The starting design is an 87-residue helical minibinder against a Fibrobacter succinogenes major paralogous domain-containing protein from an unclassified Fibrobacter.

Target sequence, possibly one domain of the protein: MKNIFARMGVAVLVSAMAFALNACGSDSGSSAGDDPGTSNGNVETSSMIDSRDGQKYKTVKIGKMVWMAENMNYKTAASKCYDDKSENCEKYGRLYTWNDAMNACPGGWHLPNKDEFEGLRTLAGQTAEDIEKAGVVLKSKSGWAENGNGTDDFGFGALPAGDYDGIDDGLFDDEGKRTRFWSSTEESSGNGYYLRLGYNSDNASINSSDKRNGLSVRCVKD

Starting design: KEKRKKILIMFLDDPEKAIEEIENDEELKKEYADIKEFLEEVLEELSEEELEKFFEIVKGSPDVPAFDDQELFNFMKNKFREFLKKR

Here is the predicted structure of the unmutated complex.
């Protein structure tokens, strides 16, 4: 015991004071509307067609970037519909392993890196006037368990698609409760980063998962 | 599992107690060996001052209450790795 017991009980709880200052810089309903997307009346929407399979996806401009406003549904070898039901692919798109996610976006689009998700989180937090409420801005207005629905200020419309456990193949979980979006950024050889939204949190958070797990994909334009 | 998450949370408040909880139960020693190894590494690598800052970072996250056990474990591992890079 290399002095472990001598270090016990020393814990200080300090949170996000710099984050609160950042949120104080935004006004209710005004937002960082110069460059990033705004909270109201300024959502620029369009669509694109994936030439590989003919599927159409809504898109939205958020800040200087164009994001898909729907989850990818391009079929890859390891991707699955939630509960293996085709209607869930129509509703939520497909769930991809990390390796398949790296090939899911059509030409002219890419899987967001960690910094691009951090940028999205920052813009959402500015709109919410609280970085810890960025998830409220990104979540769809319906479909989330309990009181988990968001305000969908950008039209990003994140749906609670759940995920699957690729280690014990076929175990789906958390439909209605959580969504996780793969990032192209690795955390380690076995793990990739993702953006997380949950019914029980107002935040949007970056975390990591085993690359074998099945998560959603949202593409961002090159 | 809820038990894994409870041990991880306990570590942030009372690191000695968290490790004792694992060590005093033969089933937990086997099932939570990965957690125990990580927690011991944190205590070995960080000074007392660094440990306090590390606990502040993890406990200060608004996401921690919402995480399941694997999410919390991965979050703590990521924050620890970031912390070591900043030394």
């Amino acid at each position: 015991m290399k002095n472990i017991f001598a270090r016990m009980g020393v814990a200080v709880l300090v949170s996000a004071m710099a984050f609160a200052l950042n949120a104080c810089g935004s006004d209710s309903g005004s937002s960082a509307g110069d460059d990033p997307g705004t909270s109201n009346g300024n959502v620029e929407t369009s669509s694109m067609i994936d030439s590989r399979d003919g599927q159409k996806y809504k898109t939205v401009k958020i800040g200087k970037m164009v994001w898909m406003a729907e989850n990818m549904n391009y079929k890859t070898a390891a991707s699955k519909c939630y509960d293996d039901k085709s209607e869930n692919c129509e509703k939520y798109g497909r769930l991809y392993t990390w390796n398949d996610a790296m090939n899911a976006c059509p030409g002219g689009w890419h899987l967001p890196n960690k910094d691009e998700f951090e940028g999205l989180r920052t813009l959402a937090g500015q709109t919410a006037e609280d970085i810890e409420k960025a998830g409220v801005v990104l979540k769809s207005k319906s479909g989330w368990a309990e009181n988990g629905n968001g305000t969908d200020d950008f039209g990003f419309g994140a749906l609670p698609a759940g995920d699957y456990d690729g280690i014990d193949d076929g175990l789906f979980d958390d439909e209605g409760k959580r969504t996780r979006f793969w990032s192209s950024t690795e955390e380690s050889s076995g793990n990739g980063y993702y953006l997380r939204l949950g019914y029980n949190s107002d935040n949007a958070s970056i975390n990591s998962s085993d690359k074998r797990n099945g998560l959603s994909v949202r593409c961002v334009k090159d | 599992k809820e038990k894994r998450k409870k041990i991880l949370i306990m570590f942030l408040d009372d690191p000695e107690k968290a490790i004792e909880e694992i060590e005093n139960d033969e089933e937990l020693k086997k099932e939570y060996a990965d957690i125990k190894e990580f927690l011991e590494e944190v205590l070995e690598e960080l000074s007392e001052e660094e440990l306090e800052k590390f606990f502040e970072i993890v406990k200060g996250s608004p996401d921690v209450p919402a995480f399941d056990d694997q999410e919390l474990f991965n979050f703590m591992k990521n924050k620890f790795r970031e912390f070591l890079k900043k030394r």

A binder loop and the following helix, helix 5, lie against target strands that carry R178, R196, S205, N207 and S208. Binder helices 2 and 3 meet the target's N-terminal stretch at I4, F5, R7 and M8. Every structure described here, and every gain, loss or tie, is a computational estimate rather than a measurement.

## Design 1

Q: Binder N78 rests against target E187 and hydrogen-bonds to S208, while binder I9 and L51 make no steady contact. How would I to L at position 9, L to F at position 51 and N to I at position 78 change the interaction?

A: They are predicted to strengthen it, and this becomes the best design so far. I78 packs against target E187 and N207, F51 grazes target M8, and L9 makes no contact. The binder shifts, losing some N-terminal contacts on the target. Nonpolar packing may suit position 78, but no edit can be credited alone.

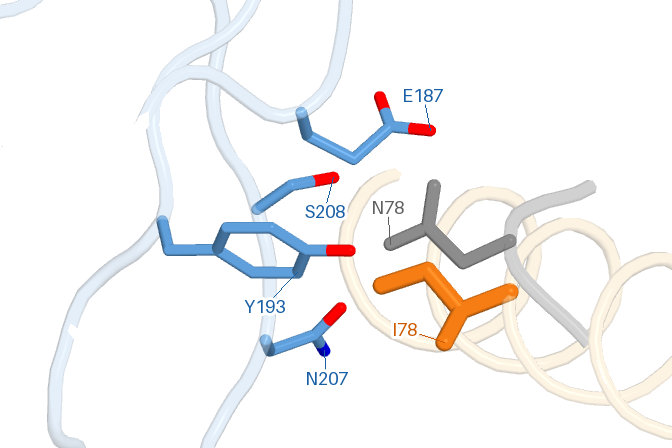
N to I at position 78, with the old side chain gray, the new one orange and target E187, Y193, N207 and S208 blue. In every panel, a dashed line is a polar contact in that particular model; the description keeps to bonds found in a majority of the models.

## Design 2

Q: Binder E48 touches target M8, D63 hydrogen-bonds to target N203 and S205, and E71 forms salt bridges with target R178 and R196. What is the impact of E to D at position 48, D to N at position 63 and E to D at position 71?

A: Predicted binding strength falls sharply, and the edits are dropped. No reliable pose emerges. The shorter D71 may struggle to reach the arginines, though the other edits could contribute.

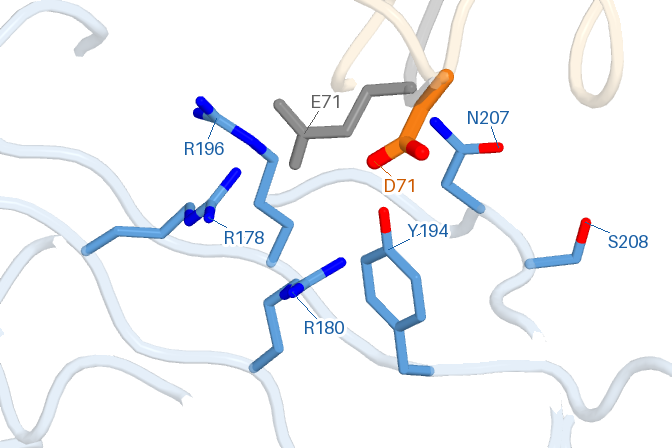
E to D at position 71, laid onto the earlier pose near target R178 and R196.

## Design 3

Q: Binder P15 has no steady contact, L43 packs against target F5 and M8, and D63 bonds to target N203 and S205. Do P to Q at position 15, L to Y at position 43 and D to K at position 63 make a better or a worse binder?

A: A far worse one, by prediction, with no dependable placement. Extra bulk at 43 and reversed charge at 63 are both plausible causes.

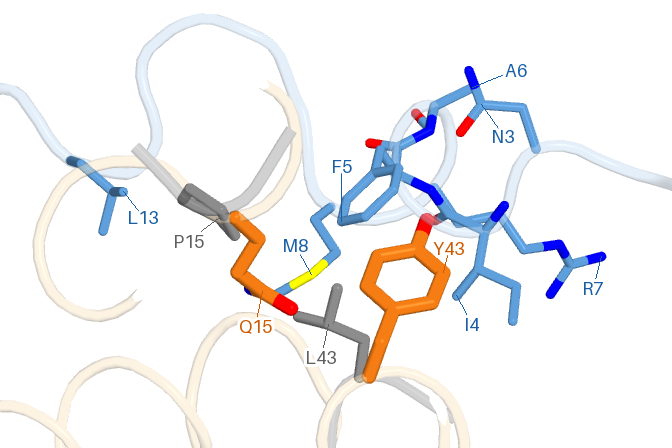
L to Y at position 43 and P to Q at position 15, laid onto the earlier pose near target I4, F5 and M8.

## Design 4

Q: Binder I19 touches target F5, D68 pairs with target R178 near the like-charged D174, and E71 bridges target R178 and R196. How would I to M at position 19, D to S at position 68 and E to Y at position 71 change the interaction?

A: They are expected to weaken it greatly, leaving the pose uncertain. The target arginines lose their acidic partners, which probably outweighs any relief of repulsion from D174.

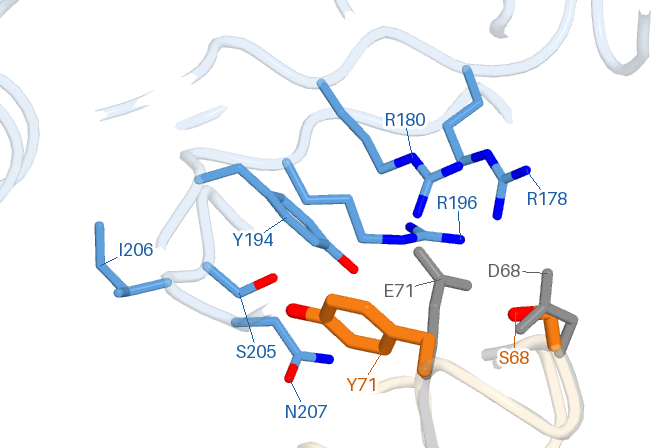
E to Y at position 71 and D to S at position 68, laid onto the earlier pose near target R178 and R196.

## Design 5

Q: Binder L43 sits against target F5 and M8. What does L to A at position 43 do to binding strength?

A: Computed binding strength drops steeply, and the binder cannot be placed with confidence. This lone edit suggests that leucine's nonpolar bulk matters, either against the target or in supporting the binder's own helices.

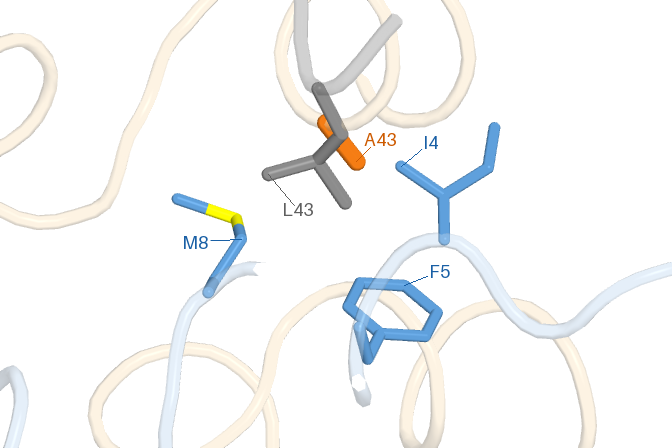
L to A at position 43, laid onto the earlier pose near target I4, F5 and M8.

## Design 6

Q: Binder F67, in the loop, leans on target R196. Does F to L at position 67 give a better or a worse binder?

A: A better predicted binder, and the edit joins those of design 1 in the best design so far. L67 still meets R196. The pose shifts, bringing binder L43 against target I4 and binder I78 against target S208. The smaller side chain may let the loop settle more comfortably.

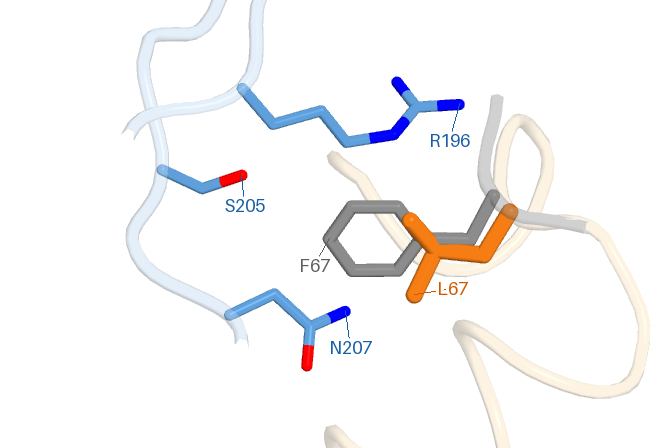
F to L at position 67, near target R196, S205 and N207.

## Design 7

Q: Binder L67 now packs against target R196. How would L to I at position 67 change the interaction?

A: It would weaken it greatly in the model, which finds no trustworthy pose. Unlike leucine and phenylalanine, isoleucine branches right beside the backbone, which may distort the loop. Equal size does not make side chains interchangeable.

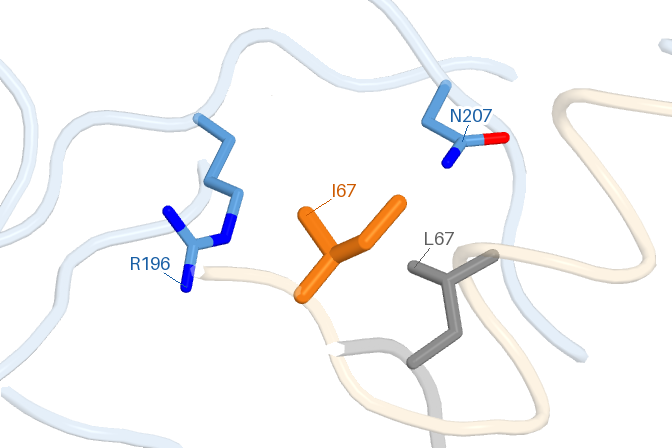
L to I at position 67, near target R196 and N207.

## Design 8

Q: Binder E48, on helix 4, now rests on target R7. What is the impact of E to Y at position 48?

A: Predicted binding strength is about the same, so the edit is not kept. The pose shifts and Y48 finds no steady partner, suggesting that the R7 contact contributes little.

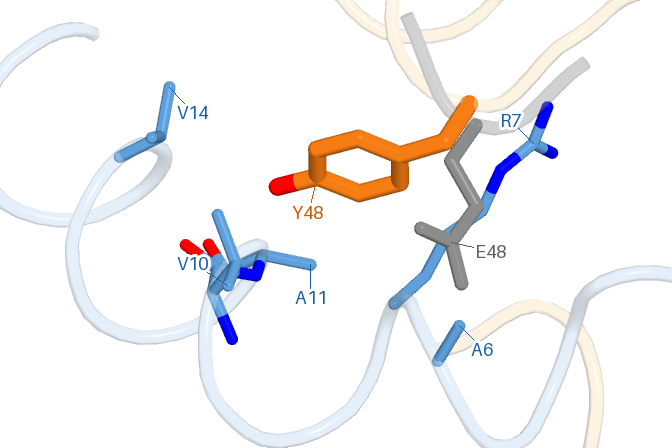
E to Y at position 48, near target R7, V10 and A11.

## Design 9

Q: Binder I7 has no steady contact, F55 brushes target S15, and R81 forms a salt bridge with target E187. Do I to L at position 7, F to L at position 55 and R to E at position 81 make a better or a worse binder?

A: Neither; predicted binding stays comparable, and design 6 remains the best design so far. None of the new residues holds a target contact. The E187 salt bridge seems dispensable, unless the other edits offset its loss.

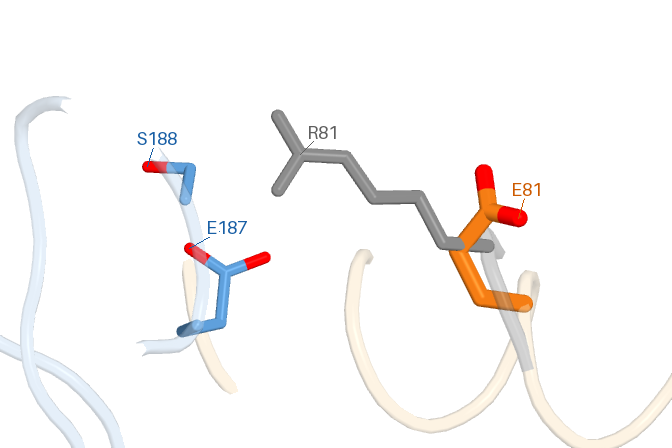
R to E at position 81, near target E187 and S188.

## Design 10

Q: Binder L43 touches target I4, and D63 hydrogen-bonds to target S201, N203 and S205. Binder E71 bridges the target arginines and bonds to Y194. How would L to E at position 43, D to S at position 63 and E to D at position 71 change the interaction?

A: They are predicted to weaken it severely, with no clear pose. Charging a nonpolar position and shortening polar side chains could each be costly.

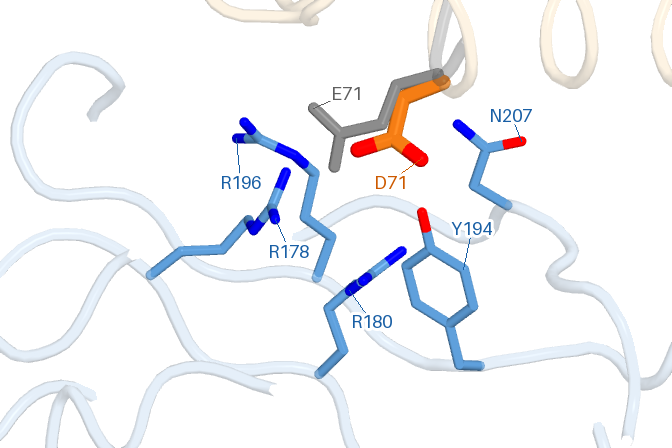
E to D at position 71, laid onto the earlier pose near target R178, Y194 and R196.

## Design 11

Q: Binder L12 has no steady contact, L46 grazes target R7, and D63 bonds to target S201, N203 and S205. What is the effect of L to M at position 12, L to Y at position 46 and D to N at position 63?

A: Modelled binding strength decreases. N63 keeps the bonds to the serines but loses N203, while M12 and Y46 have no lasting partners. As the pose shifts, binder L43 leaves target I4 and binder P62 leaves target N203. A carboxylate may suit this cluster of hydrogen-bond donors better than an amide, though that edit is not isolated.

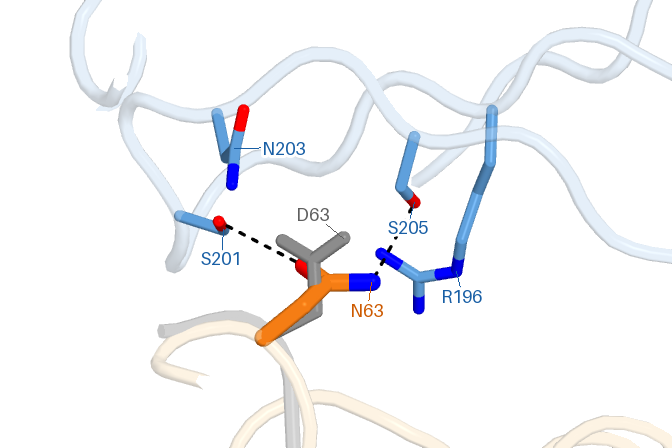
D to N at position 63, near target S201, N203 and S205.

## Design 12

Q: Binder E48 touches target R7, E52 has no steady contact, and P62 lies against target E132 and N203. Do E to P at position 48, E to K at position 52 and P to S at position 62 make a better or a worse binder?

A: A worse one, as computed. In a shifted pose, S62 hydrogen-bonds to target E132, while P48 and K52 make no steady contact. The new bond may not repay the loss of proline's packing and stiffness at 62, and P48 could disturb helix 4.

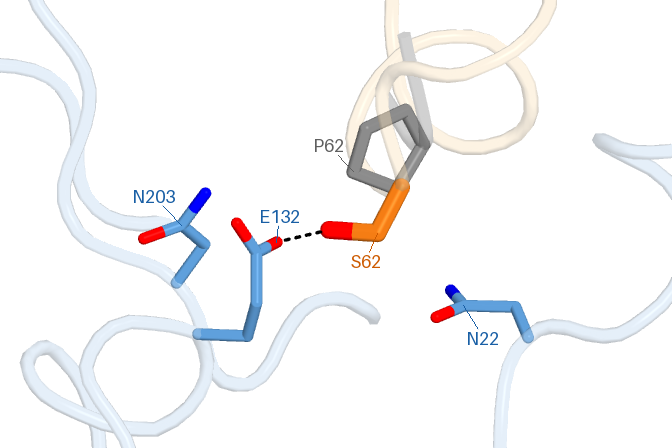
P to S at position 62, near target E132 and N203.

## Design 13

Q: Binder E48 meets target R7, P62 meets target E132 and N203, and N74 hydrogen-bonds to the backbone of target S208. How would E to V at position 48, P to Y at position 62 and N to Y at position 74 change the interaction?

A: They are expected to weaken it greatly, and the pose is unresolved. Tyrosines may be too large for sites that hold compact residues close to the target.

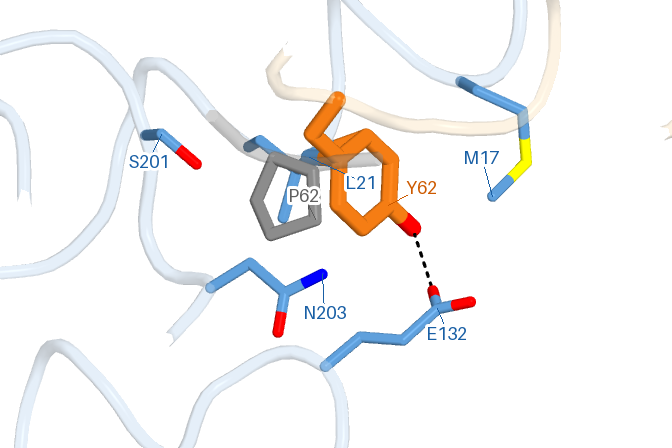
P to Y at position 62, near target E132, S201 and N203.

## Design 14

Q: Binder L12 has no steady contact, and L46 skims target R7. Binder A66 touches target N200 and bonds through its backbone to target R196. What is the impact of L to F at position 12, L to Y at position 46 and A to T at position 66?

A: Predicted binding strength decreases sharply, without a reliable pose. Design 11 retains a pose with Y46, so suspicion falls on branched T66 crowding the loop, or on F12 disturbing the fold.

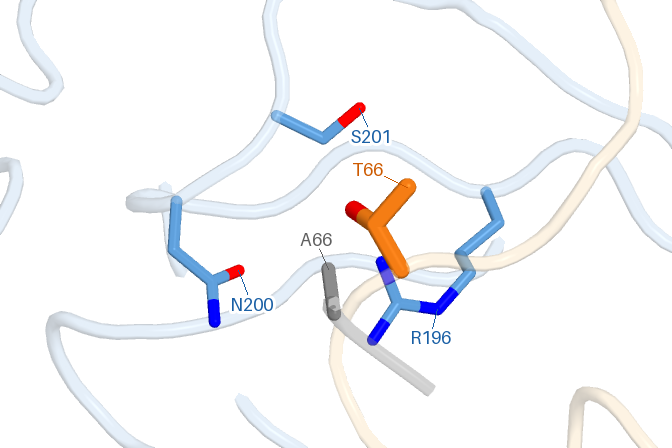
A to T at position 66, laid onto the earlier pose near target R196 and N200.

## Design 15

Q: Binder E52, on helix 4, has no steady target partner. Does E to K at position 52 alone give a better or a worse binder?

A: Neither; the prediction is comparable, and the edit is set aside. The pose shifts, but K52 also lacks a partner. This suggests that the loss in design 12 comes from its other edits.

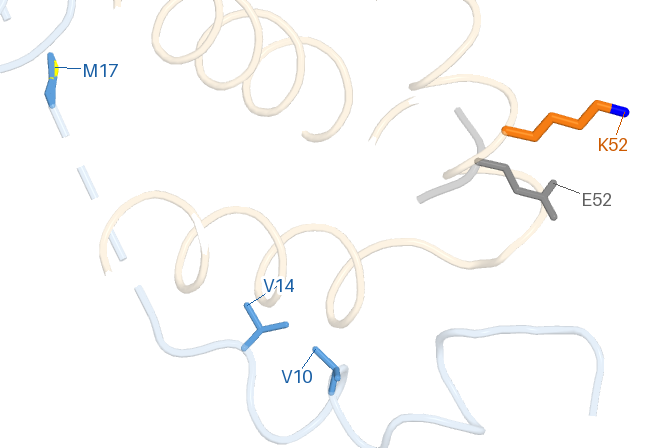
E to K at position 52, near target V10, V14 and M17.

## Design 16

Q: Binder L46 brushes target R7, P62 touches target E132 and N203, and E71 engages target R178, R196, Y194 and N207. How would L to F at position 46, P to Y at position 62 and E to Q at position 71 change the interaction?

A: They would weaken it greatly in the model, leaving no convincing placement. Glutamine keeps glutamate's length but cannot form salt bridges, a plausible cause. Y62, also present in design 13, may share the blame.

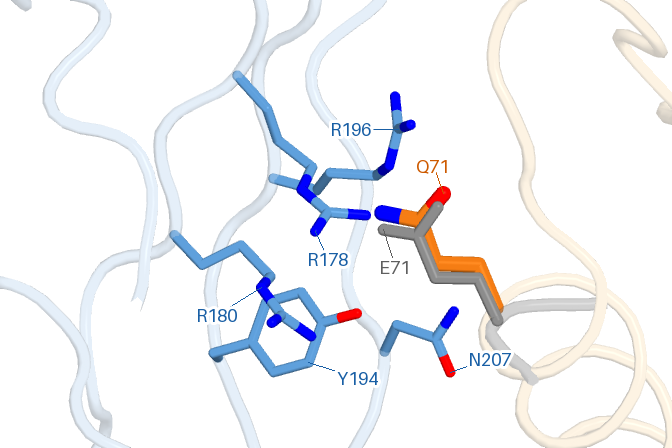
E to Q at position 71, laid onto the earlier pose near target R178, Y194 and R196.

## Design 17

Q: Binder P15 rests on target M8 and E48 on target R7, while E56 grazes target S15 and A16. What is the effect of P to F at position 15, E to F at position 48 and E to I at position 56?

A: Computed binding strength decreases. The binder takes a different pose, with F15 against target L13, F48 lightly touching target A20 and L21, and I56 unpartnered. The added nonpolar surface may favor a less suitable arrangement with the target's N-terminal stretch.

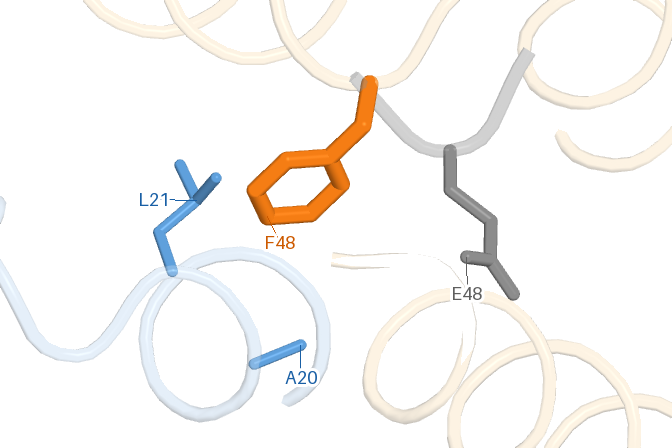
E to F at position 48, with the old binder laid onto the new pose near target A20 and L21.

## Design 18

Q: Binder F51 and K85 have no steady contact, and F75 bonds through its backbone to target N207. Do F to L at position 51, F to S at position 75 and K to E at position 85 make a better or a worse binder?

A: A better predicted binder, and all three edits are kept. S75 retains the backbone bond, L51 and E85 make no steady contact, and a shift takes binder I78 off target S208. The contacts do not explain the gain.

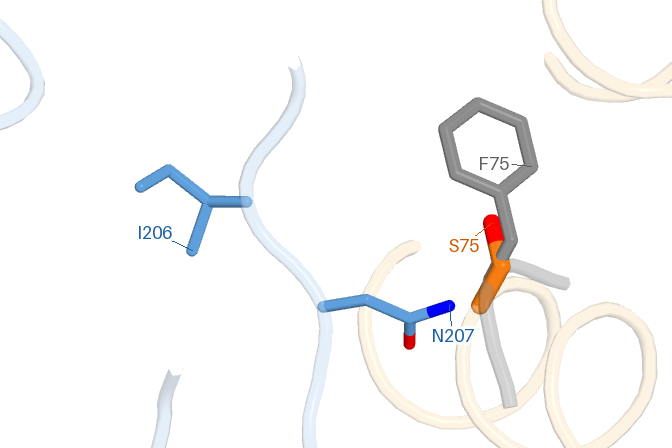
F to S at position 75, near target I206 and N207.

## The design and its target

Design 18 is the overall best, with a confidently modelled interface and far better predicted binding than the start. It carries L9, L67, S75, I78 and E85, while position 51 returns to leucine.

Final design: KEKRKKILLMFLDDPEKAIEEIENDEELKKEYADIKEFLEEVLEELSEEELEKFFEIVKGSPDVPALDDQELFNSMKIKFREFLEKR

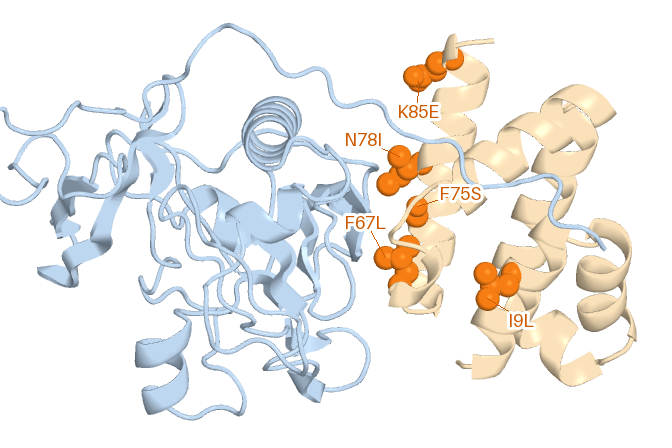
The whole final complex, with the target pale blue, the binder pale orange and side chains that differ from the start as orange spheres.

The predictions favor an interface carried by the binder's loop at positions 62 to 68 and by helix 5. Acidic side chains face the target's arginines, D68 pairing with R178, and E71 with R178 and R196. Every design that replaces E71 fares far worse, suggesting that both reach and charge matter, although it is never edited alone.

In the loop, the predictions favor proline at 62 against target E132 and N203, aspartate at 63 bonding to target S201 and S205, and a small alanine at 66, all inferred from combined edits. Single edits support leucine at 67, against target R196, over phenylalanine and especially isoleucine. They also support leucine over alanine at 43, which has no steady target contact in the final model and may serve the fold.

On helix 5, the favored design has N74 bonding to the backbone of target S208, the backbone of S75 bonding to target N207, and nonpolar I78 against target E187, Y193 and N207. Binder R81 pairs with target E187 but appears replaceable, as do binder E48 and E52.

The predictions argue against shortening or neutralizing E71, replacing D63 or L43, and putting a bulky ring at 62 or a side chain branched beside the backbone at 66 or 67. Adding aromatic residues at 15 and 48, toward the target's N-terminal stretch, brings no predicted benefit.